Client: The target is a putative transcriptional regulator from Spongiibacter, possibly just one domain of it: MELIRARSRHNALPQLGELELALLELLWQKPGSDVKALASALTPERRPSISTLQSTVERLHRKNLLDRSKQGHAYVYTPVVKRGELMGRLIGDVINALHDGPTETILSGFVNAAASIDNDSLDRLKLLIDKHETNRRNA

My starting design is an 89-residue minibinder: SDDDDEEAINRKIITLLRFMLRSLEKSIEENPEEALIGYIFSRIIVRFIIKKHKSFNEEIEELISRLMKYLEENEDTFDELFDEIRESQ

What does the site look like?

Consultant: It is mostly helical. Binder helices 1 and 2 cover a hydrophobic surface that includes target M87, L90, I91, V94, I95, L98 and F110, while helix 3 lies by target R124, L127 and L128. Target E18, R83, D118 and R124 form salt bridges with the binder. All the structures and binding effects we discuss are computed, and none is measured.

Client: Trial 1 is the replacement I40D, in helix 2. What happens?

Consultant: Predicted binding is essentially unchanged, so the start remains the running best. Isoleucine touches target S121, R124 and L128. Aspartate trades L128 for L125 and forms a salt bridge with R124, which may offset the loss of hydrophobic surface.

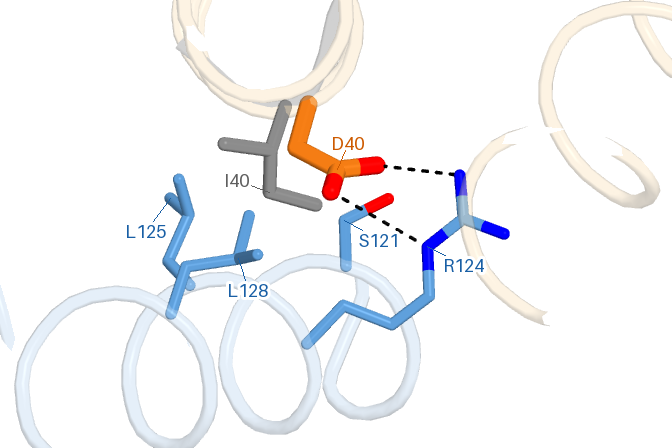
I40D near target S121, R124, L125 and L128, with the old side chain gray, the new one orange and target residues blue. In every panel, a dashed line is a polar contact in that particular model; the text follows the consensus of the predictions, so the two can differ.

Client: What about R86Q, in helix 3?

Consultant: Predicted binding stays about level. Glutamine removes a positive charge close to target R124 but only grazes L127 and L128. Relieving that repulsion apparently counts for little, and the replacement is set aside.

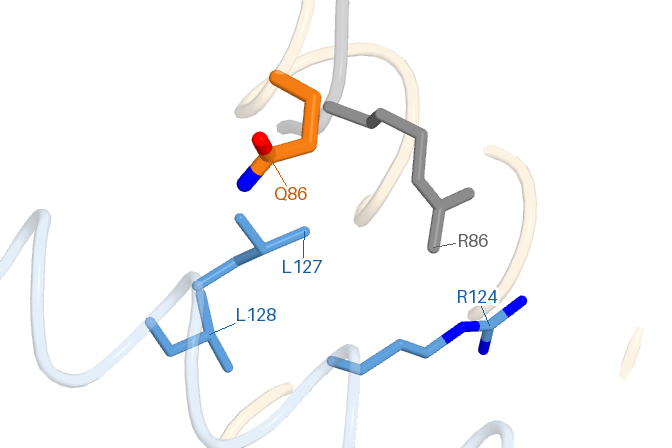
R86Q with target R124, L127 and L128.

Client: And R43H+I45D, both in helix 2?

Consultant: This is expected to be a weaker binder, so neither is kept. Histidine still touches target I117 but loses arginine's salt bridge to D118. At position 45, an isoleucine against target I95 becomes an aspartate against I91. Placing a charge on a nonpolar surface is usually costly, though either replacement could be responsible.

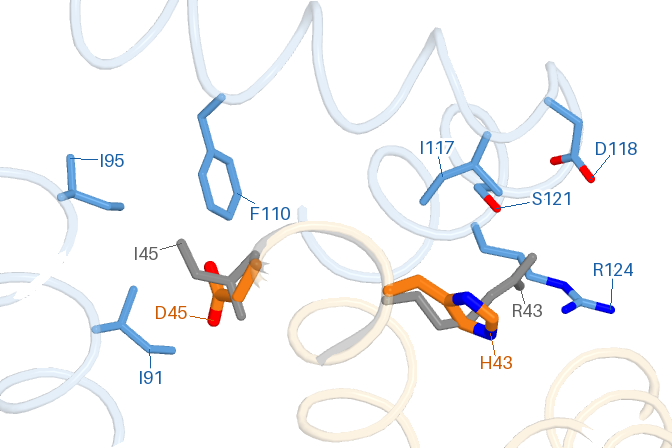
R43H+I45D among target I91, I95, I117 and D118.

Client: How does F19H+I37K fare?

Consultant: Predicted binding is reduced, and the pair is dropped. In helix 1, F19 nestles among target L21, W28, R83, L86, M87 and L90. Histidine loses L21 and hydrogen-bonds to the R83 backbone. In helix 2, lysine rests on target L128, which I37 only brushes. Both add polarity to hydrophobic surroundings, a plausible cause, but their effects can't be separated.

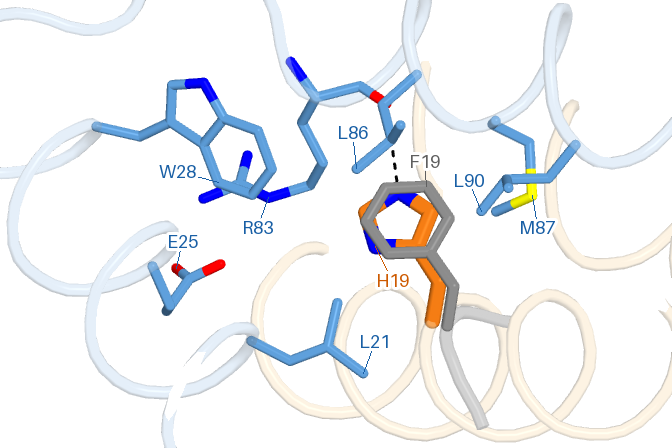
F19H with target L21, W28, R83, L86, M87 and L90.

Client: Trial 5 is I40V.

Consultant: There is no real change in predicted binding, and the start stays. The smaller valine leaves target S121 and R124, keeps L128 and picks up L125. Isoleucine itself seems unnecessary here.

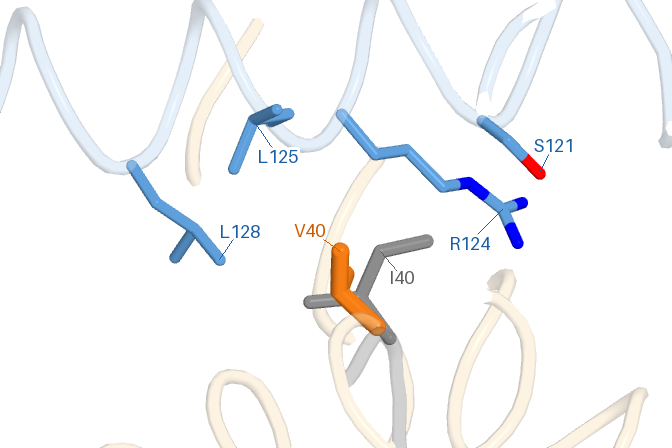
I40V beside target S121, R124, L125 and L128.

Client: What does E34I+I44A do in helix 2?

Consultant: It gives a weaker predicted binder and isn't carried forward. E34 loses its salt bridge to target R83, and the isoleucine finds no lasting partner. I44 sits against target F110, A113 and A114; alanine loses A113 and probably fills that space less well. This trial alone can't divide the blame.

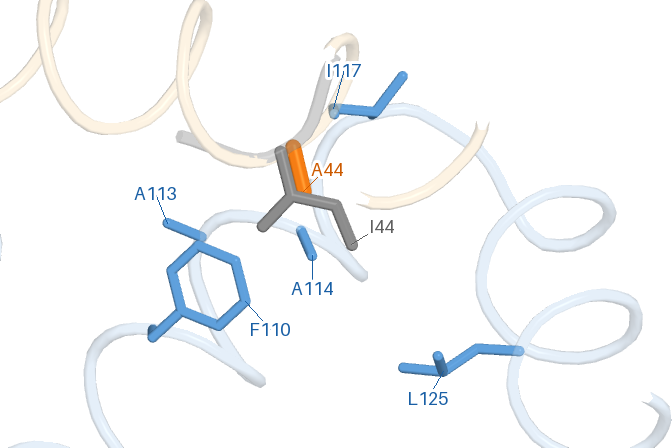
I44A facing target F110, A113 and A114.

Client: And E34D alone?

Consultant: Predicted binding is about the same, leaving the running best in place. The shorter aspartate also loses target R83, so that salt bridge looks dispensable. This points toward I44A in the previous trial, without proving it.

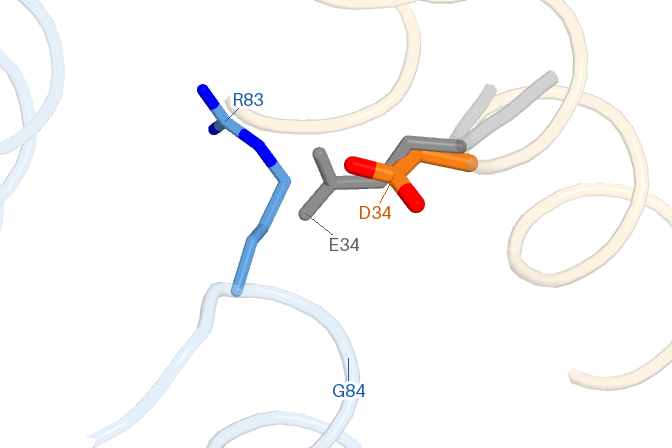
E34D near target R83 and G84.

Client: What about F41L, also in helix 2?

Consultant: Predicted binding holds steady, and the replacement isn't adopted. Phenylalanine reaches target I91, F110 and L125, while leucine keeps only I91. The contacts don't clearly explain why that loss is tolerated.

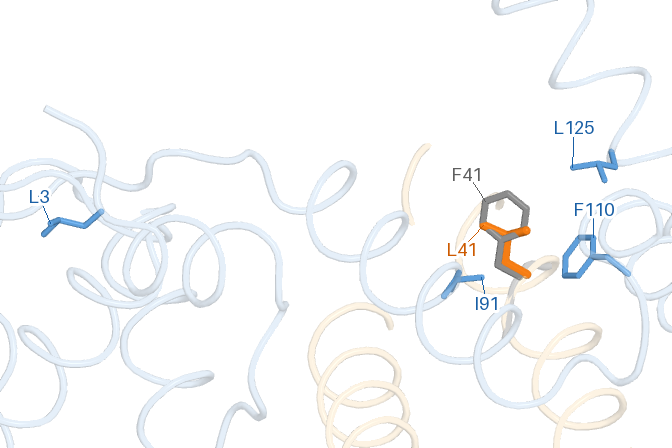
F41L with target I91, F110 and L125.

Client: How about L16H+I49V?

Consultant: This is expected to be a much weaker binder, and it is discarded. L16 in helix 1 lies against target L90, I91 and V94, and I49 in helix 2 also meets V94. The variant has no reliable predicted placement, so its contacts are unknown. I suspect the polar histidine on that greasy patch more than the modest trim to valine, but neither is tested alone.

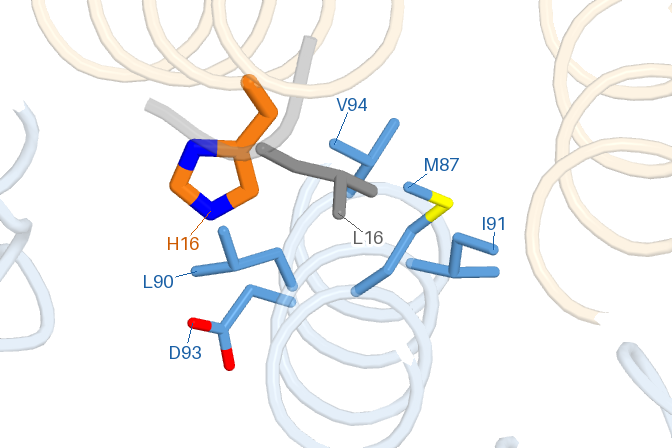
L16H with target L90, I91 and V94.

Client: Trial 10 is Q89M, at the binder's C-terminus.

Consultant: Predicted binding is effectively unchanged, so we stay with the start. Glutamine touches target L127, and methionine touches K131 instead. This loose end probably contributes little either way.

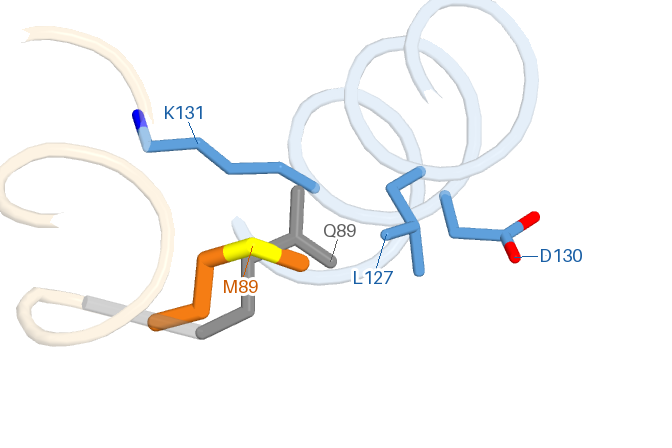
Q89M near target L127, D130 and K131.

Client: What comes of S23R+H53Y?

Consultant: Predicted binding falls, and both are left behind. S23 in helix 1 has little contact. Arginine forms a salt bridge with target E25 and touches M87, but also presses against the positive R83. Tyrosine, in the loop after helix 2, rests on target L98 as histidine does. Repulsion may outweigh the new bridge, although the tyrosine could also matter.

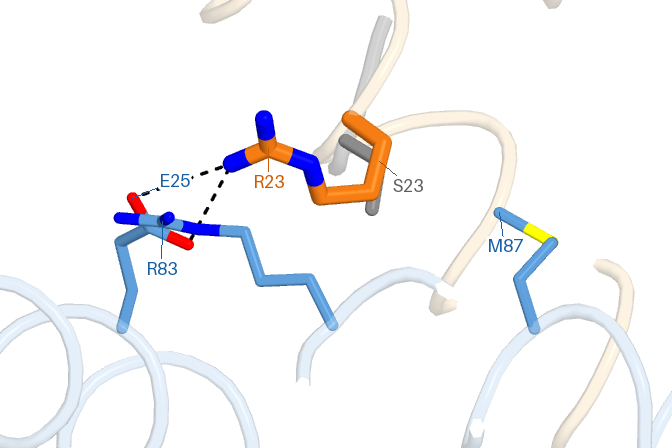
S23R among target E25, R83 and M87.

Client: And R47A, in helix 2?

Consultant: It makes no appreciable difference to predicted binding and isn't kept. Alanine still touches target I117 but gives up arginine's hydrogen bond to S116, which suggests that bond is worth little.

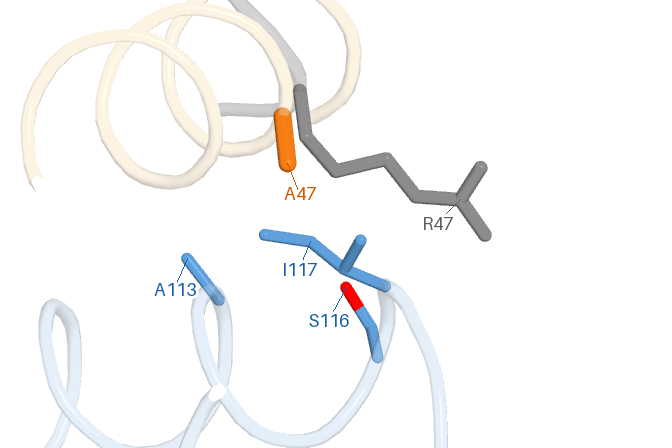
R47A beside target A113, S116 and I117.

Client: What about E30P, in helix 1?

Consultant: Predicted binding is roughly unchanged, and the start is still the running best. Glutamate only skims target Q29, and proline makes no persistent contact. Proline often disrupts helices, but this one is near the helix end, where it may matter less.

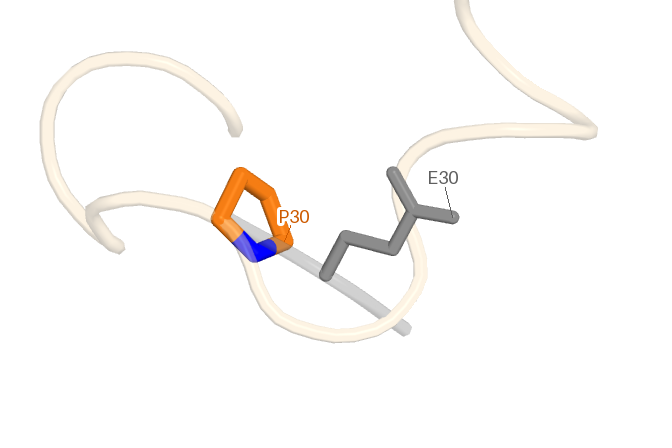
E30P, with the old binder laid onto the new pose and no target residue close enough to draw.

Client: How does M20F+F48Y do?

Consultant: Predicted binding is improved, and this becomes the running best. In helix 1, phenylalanine keeps methionine's partners, target M87 and I91, perhaps covering them better with its broad, rigid ring. In helix 2, tyrosine keeps target I95 and L98, loses A113, and hydrogen-bonds to H99 through its added hydroxyl. Neither replacement can be credited separately.

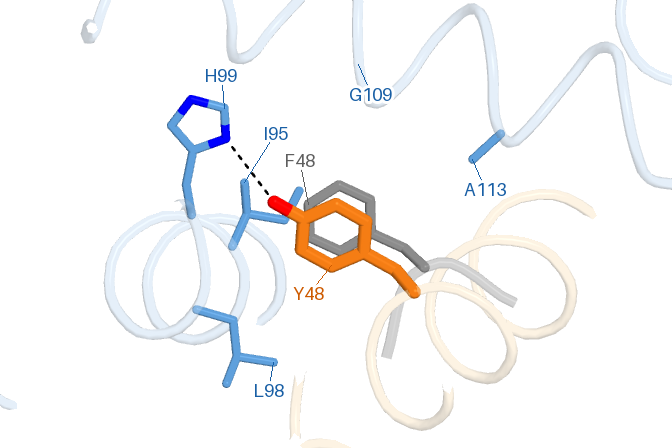
F48Y with target I95, L98, H99 and A113.

Client: On that design, what does I45M do?

Consultant: Predicted binding is comparable, so I45 stays. Methionine keeps isoleucine's contacts with target V94 and I95 and adds I91, so another hydrophobic side chain seems acceptable. Binder Y48 loses its bond to target H99, suggesting that bond isn't essential.

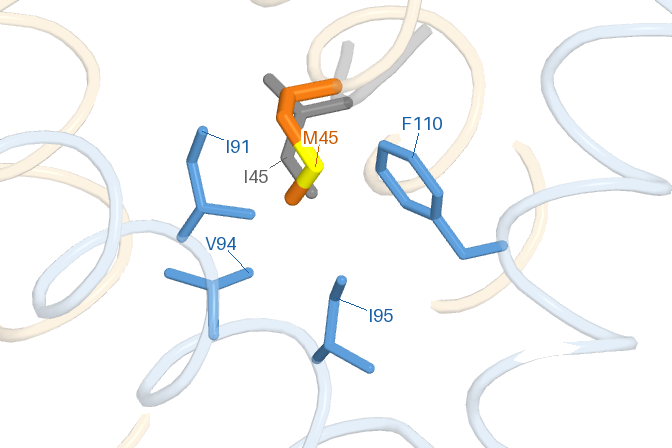
I45M against target I91, V94, I95 and F110.

Client: And I40Y?

Consultant: It is expected to be a stronger binder and becomes the running best. Here isoleucine touches target R124 and L128. Tyrosine lies along S121, R124 and L125 and hydrogen-bonds to R124, while binder R43 gains a hydrogen bond to target S121. Aspartate reaches the same partners without a gain, and valine brings none either, so a large ring with a polar tip may be what helps. Those trials lack M20F+F48Y, however.

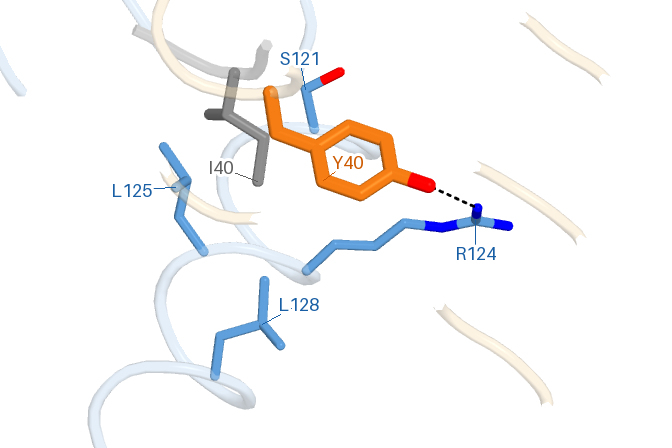
I40Y with target S121, R124, L125 and L128.

Client: Which design is best overall?

Consultant: The one carrying M20F+I40Y+F48Y. Its predicted binding is greatly improved over the start, and its modelled interface is confident. The sequence is: SDDDDEEAINRKIITLLRFFLRSLEKSIEENPEEALIGYYFSRIIVRYIIKKHKSFNEEIEELISRLMKYLEENEDTFDELFDEIRESQ

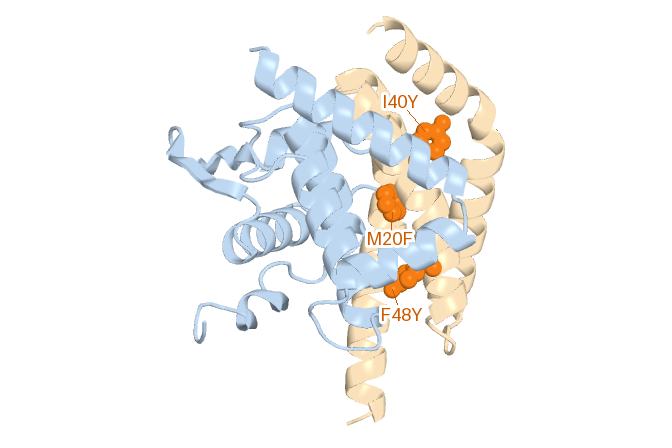
The final complex, with the target pale blue, the binder pale orange and side chains that differ from the start as orange spheres.

Client: So what does this target want?

Consultant: The predictions favor broad hydrophobic coverage. Binder L16, F19 and F20 cover the area around target M87, L90 and I91, while F41, I44, I45, Y48 and I49 extend over V94, I95, L98 and F110. They favor tyrosine at 40, beside target R124, and the pairing of F20 with Y48. Leucine at 41 and methionine at 45 are tolerated, and binder positions 30, 34, 47, 86 and 89 show little preference among the residues tried.

They suggest avoiding polar or charged side chains at binder positions 16, 19, 37 and 45, shrinking I44, losing R43's bridge to target D118, or putting arginine at 23 near target R83. Each of those cautions comes from paired replacements, so each remains an inference.